# Nanobody substitutions at a helical site on a DUF721 protein

A methionine that follows a pair of prolines marks this site on the target, a DUF721 domain-containing protein from Comamonadaceae. Around it, mostly on helices, lie leucines, isoleucines, a lysine and a glutamine. The binder is a 125-residue nanobody (VHH), numbered sequentially along its chain. All structures and binding outcomes here are computed predictions, with no affinity measurements behind them.

Target sequence, possibly one domain of the protein: MKPRHQHQFSLLQASENNPSLAQLMARQKASSVRLQAIEGLIPPMLRPLVKGGPFEDGAWCLMLSNNTTAAKMRQLLPIFEEKLRACGLEVKSIRLKVNRQI

Starting nanobody: QVQLVETGGGLVQTGGSLRLSCKASGRSFSLLTMGWFRQAPGKERDFVAKITGKGGSTTYADSVKGRFTISRDNASNMVYLLMNNLKPEDTAVYYCAAAYLGFFDQPNDGWYNYWGQGTQVTVSS

Predicted structure:
Amino acid sequence: MKPRHQHQFSLLQASENNPSLAQLMARQKASSVRLQAIEGLIPPMLRPLVKGGPFEDGAWCLMLSNNTTAAKMRQLLPIFEEKLRACGLEVKSIRLKVNRQI
Amino acid sequence: QVQLVETGGGLVQTGGSLRLSCKASGRSFSLLTMGWFRQAPGKERDFVAKITGKGGSTTYADSVKGRFTISRDNASNMVYLLMNNLKPEDTAVYYCAAAYLGFFDQPNDGWYNYWGQGTQVTVSS
């Protein structure tokens, strides 16, 4: 298993020399920090079924395994938004997308 | 975060009664679904009862229906479990739990975000 910090350091250097790559990495970071902030609000049973998706123009996408999980997660959107605001990670909207196997 | 503290456990004779209490700290108690679970030595943690925040709808395990009553007081952030006609098989550590989900079909412990440390209930013959 390769060291995580070596991989991260190499990607950071590459992003400084490529503006398109820098933008992609910033969007990935914006999504991952938001998922980390709300992870504790997700029922433990559902956590493996939720992944962070794109964050663009204030809209944040959450990727879900199926429609049944999406219905339950929709109940939680108001508390997700409140938590994100309290952490300085405010979003304009959260979109729920079902990601059936690719 | 939500902290949960159970009280009211103890030793009681078969046929007796106990009332367990759970004090919740934190915001939005009235929105949380609250539940009671129990775990006997060497056994899995079993669902006992739950009460929703909105509307106060209650659900009970078959083994306790008619004997146990769950209730809540949102003004004091308290949840109660009144246990009547206790039997030796009710002996267990009882846990208070809280979930952000308002509605869920299955009484699985995987829906609950927070748990108390538990209170021992012992029912003697």
């Amino acid at each position: 298993m390769k060291p995580r910090h070596q991989h991260q350091f190499s990607l950071l250097q590459a992003s400084e020399n490529n503006p398109s790559l820098a933008q992609l990495m910033a969007r990935q970071k914006a999504s991952s920090v938001r998922l980390q902030a709300i992870e504790g609000l997700i029922p433990p049973m559902l956590r493996p079924l939720v992944k962070g998706g794109p964050f663009e123009d204030g809209a944040w996408c959450l990727m879900l395994s199926n429609n049944t999980t999406a219905a339950k997660m929709r109940q939680l959107l108001p508390i997700f938004e409140e938590k994100l605001r309290a952490c300085g990670l405010e979003v304009k909207s959260i979109r729920l997308k079902v990601n059936r196997q690719i | 975060q939500v902290q949960l503290v159970e009280t009211g456990g103890g030793l009681v004779q078969t046929g007796g009664s106990l009332r367990l209490s759970c004090k919740a700290s934190g915001r939005s108690f009235s929105l949380l679904t609250m539940g009671w679970f129990r775990q006997a030595p060497g056994k899995e943690r079993d669902f006992v009862a739950k009460i929703t925040g909105k509307g106060g709808s209650t659900t009970y395990a078959d083994s306790v229906k008619g004997r146990f009553t769950i209730s809540r007081d949102n003004a004091s952030n308290m949840v109660y479990l009144l246990m009547n006609n206790l039997k030796p098989e009710d002996t267990a550590v009882y846990y208070c739990a809280a979930a952000y989900l308002g509605f869920f079909d299955q009484p699985n412990d995987g829906w609950y975000n927070y748990w108390g440390q538990g209170t021992q209930v012992t029912v003697s013959s």

The starting design engages the target through its CDR3 loop. Binder Tyr100 rests on target Leu41 and Ile79, Leu101 on Pro43, Lys72 and Gln75, Asn108 on Met45, and Trp111 on Pro43, Met45, Leu46 and Lys72. Backbone hydrogen bonds link binder Gly102 and Phe103 to target Gln75, and Gly110 to Met45. Binder Asn113 hydrogen-bonds to the backbone of target Gly40, Leu41 and Ile42.

Every substitution is in the binder. Each mutant is made from, and compared with, the best design so far, called the incumbent.

## 1. F103N

F103N versus the starting design, in predicted binding: advantage to the mutant. Binder Phe103 contributes a backbone hydrogen bond to target Gln75, with no steady packing by its ring. Asn103 makes its backbone bond to target Lys72 instead, and neighbouring Gly102 loses its bond to Gln75. A small polar side chain may suit these polar surroundings better than an unused aromatic ring. F103N is carried forward.

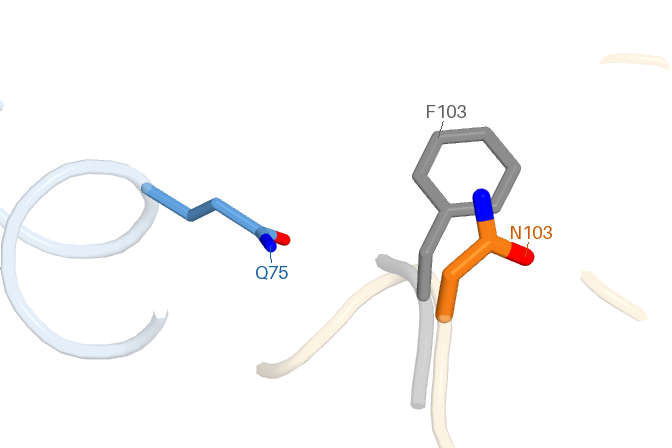
F103N near target Gln75, with the old side chain in gray, the new one in orange and target residues in blue. Dashes in these pictures mark polar contacts in a single prediction; the description keeps to bonds found in a majority of the models.

## 2. Y114V

If Y114V is made, the binder is predicted to bind the target better. Tyr114, at the end of CDR3, only grazes target Gly40, and valine has no lasting contact with the target. Elsewhere, binder Arg27 gains a salt bridge to target Glu82. The benefit is probably indirect, perhaps a change in how the loop settles without the ring. Y114V joins the incumbent.

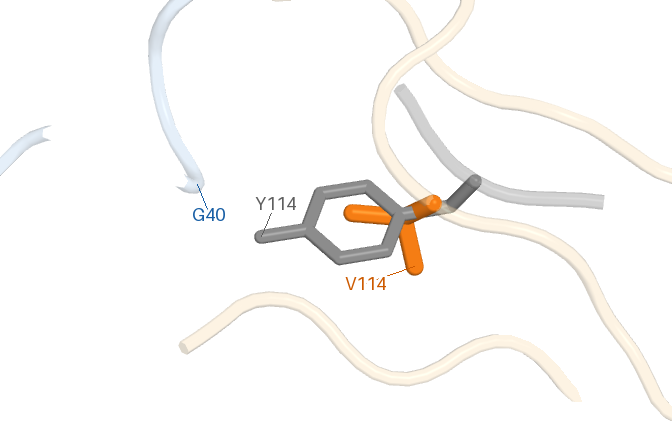
Y114V beside target Gly40.

## 3. Y100F and L101N

With Y100F and L101N together, predicted affinity falls sharply. In the incumbent, Tyr100 lies against target Leu41 and Ile79, while Leu101 fits among Pro43, Lys72, Gln75 and Leu76. The mutant cannot be placed reliably on the target. Phenylalanine removes only a hydroxyl, whereas asparagine puts a polar amide where leucine packed. The latter seems the likelier cause, but the pair does not separate them. Neither is kept.

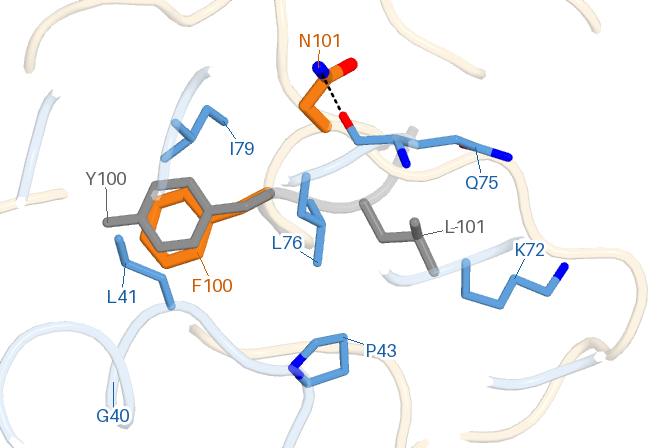
Y100F and L101N with target Gly40, Leu41, Pro43, Lys72, Gln75, Leu76 and Ile79.

## 4. Y100T

For Y100T against the incumbent, the prediction favors the incumbent by a wide margin. No dependable binding arrangement emerges. Threonine is short and branched, and probably cannot reach across target Leu41 and Ile79 as the tyrosine ring does. Tyr100 stays.

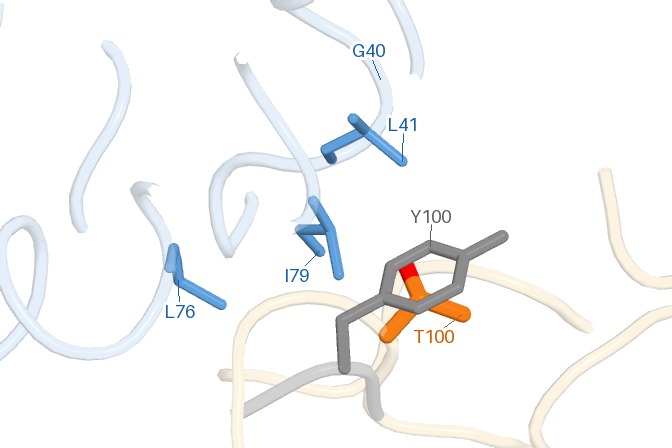
Y100T, laid onto the incumbent's pose, with target Gly40, Leu41, Leu76 and Ile79.

## 5. G102S

If G102S is made, the binder is expected to bind about equally well. Glycine and serine both merely brush target Gln75, so the added hydroxyl finds no steady partner in this background. The salt bridge from binder Arg27 to target Glu82 disappears without evident cost, which suggests that it matters little. The incumbent stands.

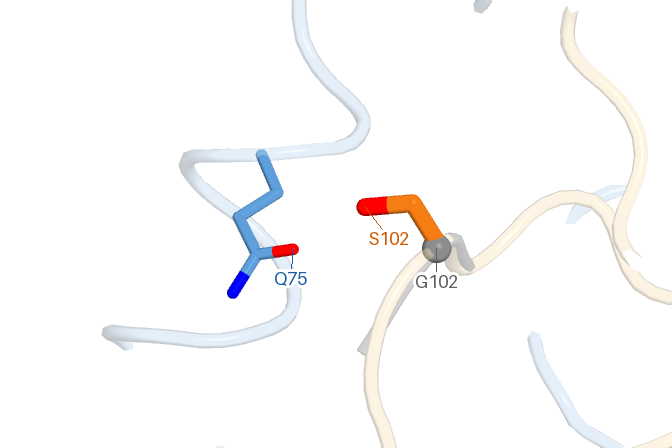
G102S beside target Gln75.

## 6. L101H

L101H modifies the binder, and its computed affinity drops steeply. Leucine's contacts with target Pro43, Lys72, Gln75 and Leu76 give way to a complex too uncertain to interpret. Histidine is flat and more polar, and plausibly fits poorly against a proline ring, a leucine and the hydrocarbon stems of lysine and glutamine. This agrees with the result for the pair containing L101N. Leu101 is retained.

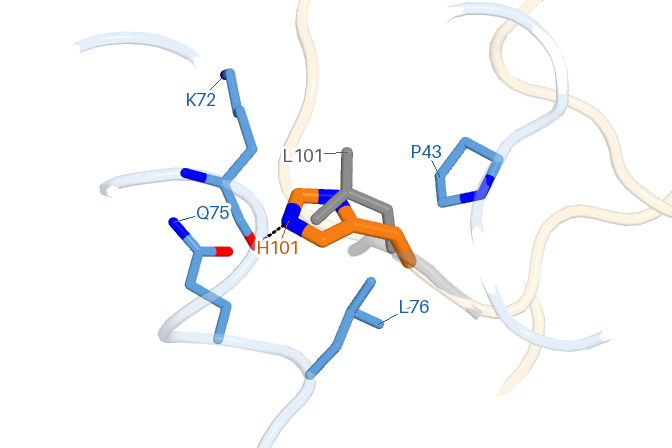
L101H among target Pro43, Lys72, Gln75 and Leu76.

## 7. G102S and W111L

G102S with W111L versus the incumbent: the mutant leads in predicted binding. Leu111 keeps tryptophan's packing on target Met45, Leu46 and Lys72 but gives up Pro43. Where Gly102 had only a glancing contact, Ser102 now hydrogen-bonds to target Gln75 through both backbone and side chain. Binder Asn103 also gains a backbone bond to Gln75, while the Arg27 salt bridge is lost.

G102S alone was neutral, so one reading is that the smaller residue at 111 lets the loop settle where serine can engage Gln75. W111L is not tested alone, however, and the credit belongs to the pair. Both are carried forward.

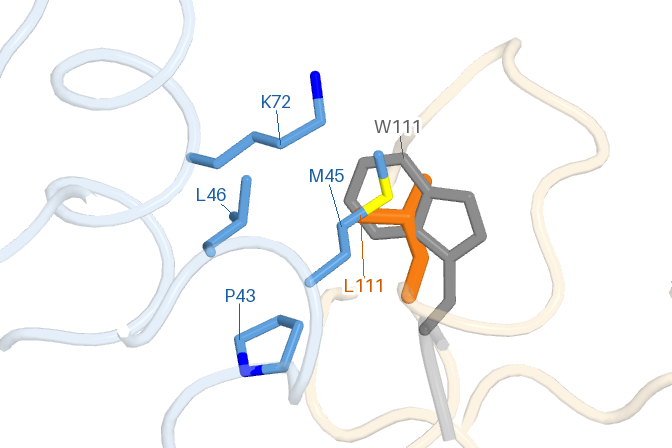
W111L against target Pro43, Met45, Leu46 and Lys72.

## 8. A99T

If A99T is made, modelled binding is weaker. Ala99, at the base of CDR3, makes no steady target contact. Threonine just reaches target Pro43, and binder Asn113 begins to pack on the same proline. These added contacts do not explain the decline, although a branched side chain may disturb the loop's base. Ala99 remains.

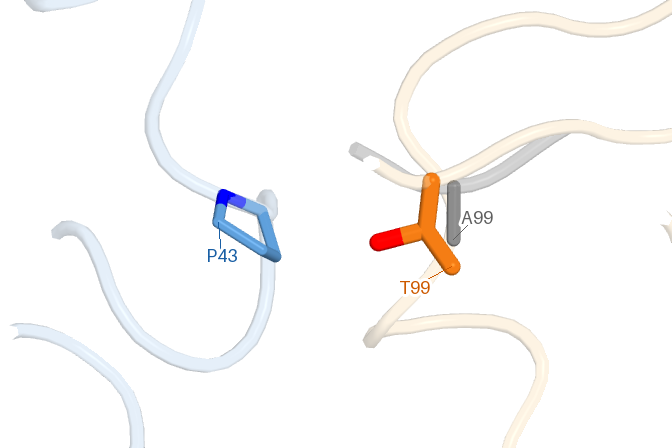
A99T near target Pro43.

## 9. S102G and N103F

S102G and N103F restore the starting residues at both positions, and predicted affinity falls a long way. The incumbent's Ser102 and Asn103 both hydrogen-bond to target Gln75, whereas the mutant has no trustworthy placement. Glycine removes the hydroxyl and phenylalanine adds nonpolar bulk. The starting design accommodates both, so their effect appears to depend on the rest of the loop. The reversions are discarded.

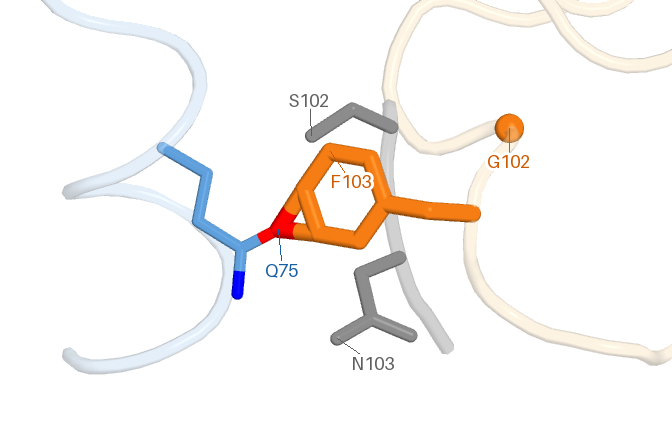
S102G and N103F beside target Gln75.

## 10. Q106D and V114Y

Q106D with V114Y versus the incumbent, in predicted binding: roughly a tie. Binder Gln106 hydrogen-bonds to target Lys72 in the incumbent. The shorter aspartate forms no salt bridge with that lysine despite its negative charge, and only skims Met45. Tyr114 regains the faint contact with target Gly40 that valine lacks. The lost hydrogen bond carries no clear penalty here, and the incumbent is unchanged.

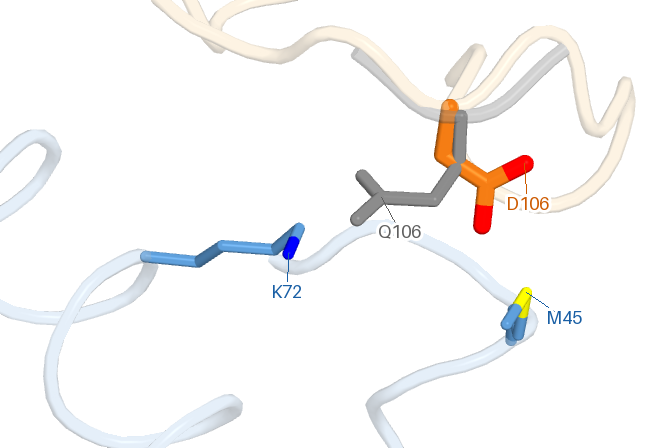
Q106D with target Met45 and Lys72.

## 11. Q106D

If Q106D is made alone, the binder is predicted to bind far worse. The hydrogen bond from Gln106 to target Lys72 is given up, and the complex cannot be modelled with confidence. Aspartate may be too short to replace glutamine, but the same substitution was tolerated alongside V114Y, so loss of that bond cannot be the whole explanation. Gln106 is kept.

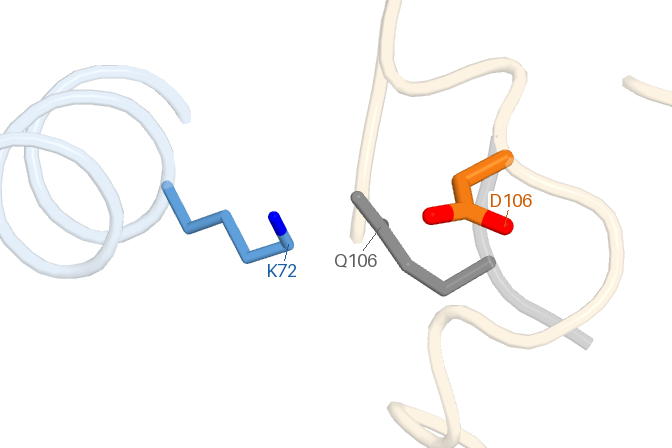
Q106D, superimposed on the incumbent's pose, near target Lys72.

## 12. N103Q and G110T

Under N103Q and G110T, computed affinity declines severely, and the binder's position becomes uncertain. Both original residues bond through their backbones, Asn103 to target Gln75 and Gly110 to the backbone of target Met45. Glutamine lengthens the first side chain, and threonine adds a branched group where the chains approach closely. Either could upset the loop geometry, and neither is adopted.

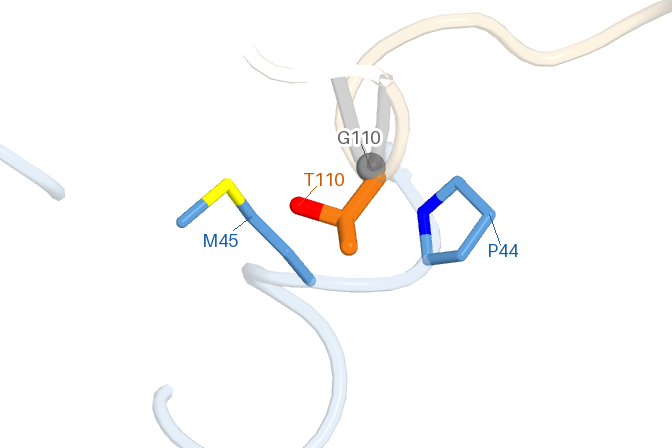
G110T, laid onto the incumbent's pose, beside target Pro44 and Met45.

## 13. V114Y

V114Y alone versus the incumbent: the predicted advantage goes to the incumbent. Tyrosine again makes only marginal contact with target Gly40, where valine makes none. The contacts offer little explanation, but the direction matches mutant 2, now with Ser102 and Leu111 present and no Arg27 salt bridge to lose. Val114 stays.

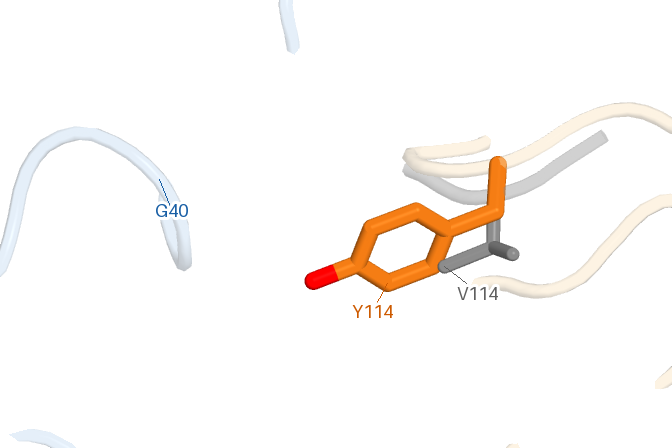
V114Y next to target Gly40.

## 14. G110R

If G110R is made, the binder is expected to bind much more weakly. Arginine preserves glycine's backbone bond with target Met45, packs on Pro44 and Met45, and hydrogen-bonds to the Pro44 backbone. Binder Leu111, however, loses its packing on target Leu46. A side chain at 110 may pry its neighbour from the hydrophobic surface or strain a turn suited to glycine, which would also fit the result with G110T. Gly110 is retained.

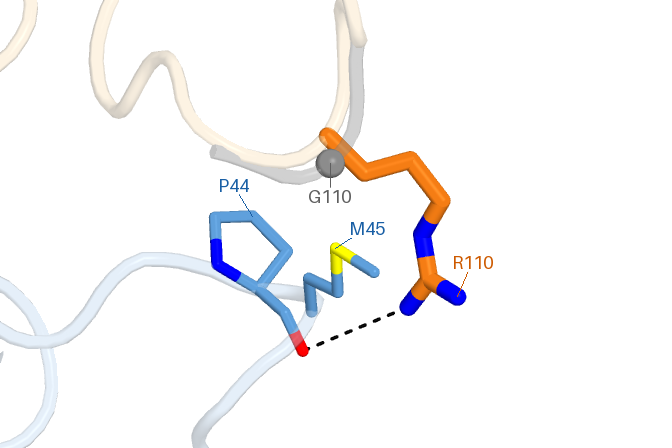
G110R against target Pro44 and Met45.

## 15. A99T and Q106D

A99T and Q106D modify the binder together, and predicted affinity holds about steady. Thr99 lightly touches target Pro43, which alanine does not, and Asp106 trades glutamine's bond to target Lys72 for a slight contact with Met45. Each substitution is unfavorable alone, and the contacts do not show why the pair is tolerated. As in mutant 10, the effects do not simply add. The incumbent stands.

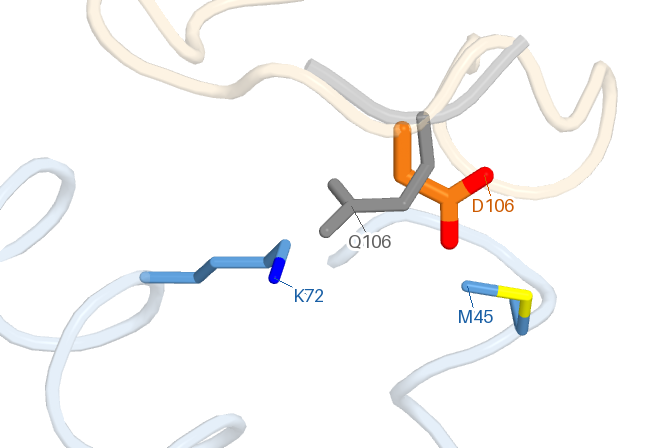
Q106D in the double mutant, with target Met45 and Lys72.

## 16. N103S and L111K

N103S with L111K versus the incumbent: the prediction strongly favors the incumbent. No credible complex is obtained. Serine shortens the residue whose backbone bonds to target Gln75. Lysine replaces a leucine packed on target Met45, Leu46 and Lys72, bringing positive charge to a hydrophobic patch beside another lysine. That mismatch is a plausible cause, though N103S may contribute. Both are dropped.

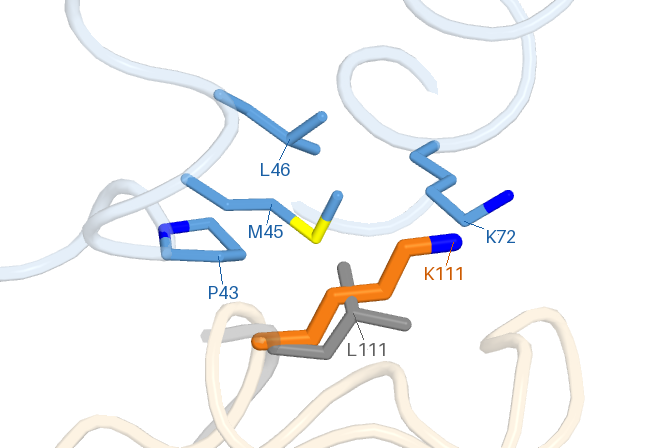
L111K, overlaid on the incumbent's pose, with target Pro43, Met45, Leu46 and Lys72.

## 17. N103F

If N103F is made, modelled binding is far weaker. Asn103 supplies a backbone bond to target Gln75, while the phenylalanine mutant has no well-defined binding mode. This substitution is thus sufficient for a loss like that of mutant 9, even with Ser102 present. Since the contact is through the backbone, asparagine probably helps by shaping the loop. Asn103 remains.

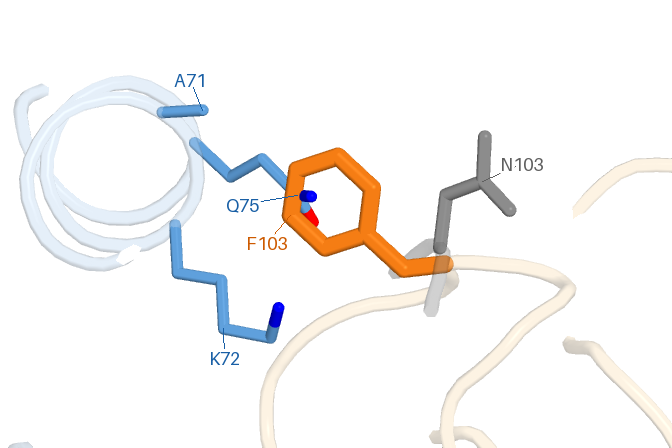
N103F, laid onto the incumbent's pose, near target Ala71, Lys72 and Gln75.

## 18. N113W

N113W alters the binder, and predicted affinity falls heavily, leaving its placement unresolved. The compact amide of Asn113 hydrogen-bonds to the backbone of target Gly40, Leu41 and Ile42. Tryptophan cannot reproduce that donor and acceptor geometry, and its bulk probably crowds the site. Asn113 is kept.

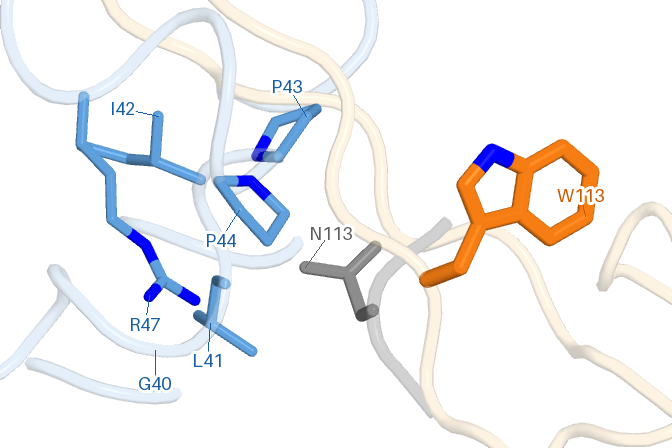
N113W, superimposed on the incumbent's pose, with target Gly40, Leu41, Ile42, Pro43, Pro44 and Arg47.

## The final design and what the target favors

The best design is mutant 7, which carries G102S, F103N, W111L and Y114V. It is predicted to bind far better than the starting nanobody, and its interface is modelled with confidence.

Final sequence: QVQLVETGGGLVQTGGSLRLSCKASGRSFSLLTMGWFRQAPGKERDFVAKITGKGGSTTYADSVKGRFTISRDNASNMVYLLMNNLKPEDTAVYYCAAAYLSNFDQPNDGLYNVWGQGTQVTVSS

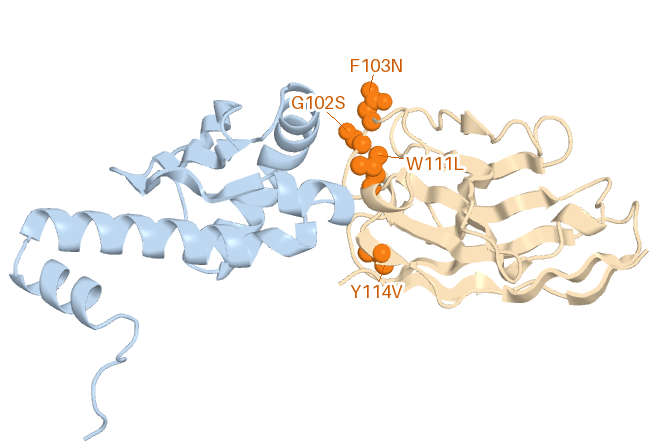
The final complex, with the target in pale blue, the binder in pale orange and side chains that differ from the start as orange spheres.

The predictions favor a CDR3 that covers the target's hydrophobic surface with a large ring at 100, on Leu41 and Ile79, and with leucine at 101, on Pro43 and Leu76. Leucine at 111, paired with Ser102, suits target Met45 and Leu46, while binder Asn108 also rests on Met45.

Compact residues are favored for the hydrogen bonds: binder Ser102 and Asn103 at target Gln75, Gly110 at the Met45 backbone, and Asn113 along the backbone from Gly40 to Ile42. Binder Gln106 reaches target Lys72, although its importance depends on the background. Alanine at 99 and valine at 114 are preferred despite making no steady contact.

The predictions argue against a short side chain at 100, polar replacements at 101, bulk at 110, aromatic rings at 103 and 113 and, less certainly, positive charge at 111. Added contacts alone do not improve predicted binding, and substitutions in this loop are best judged in combination as well as singly.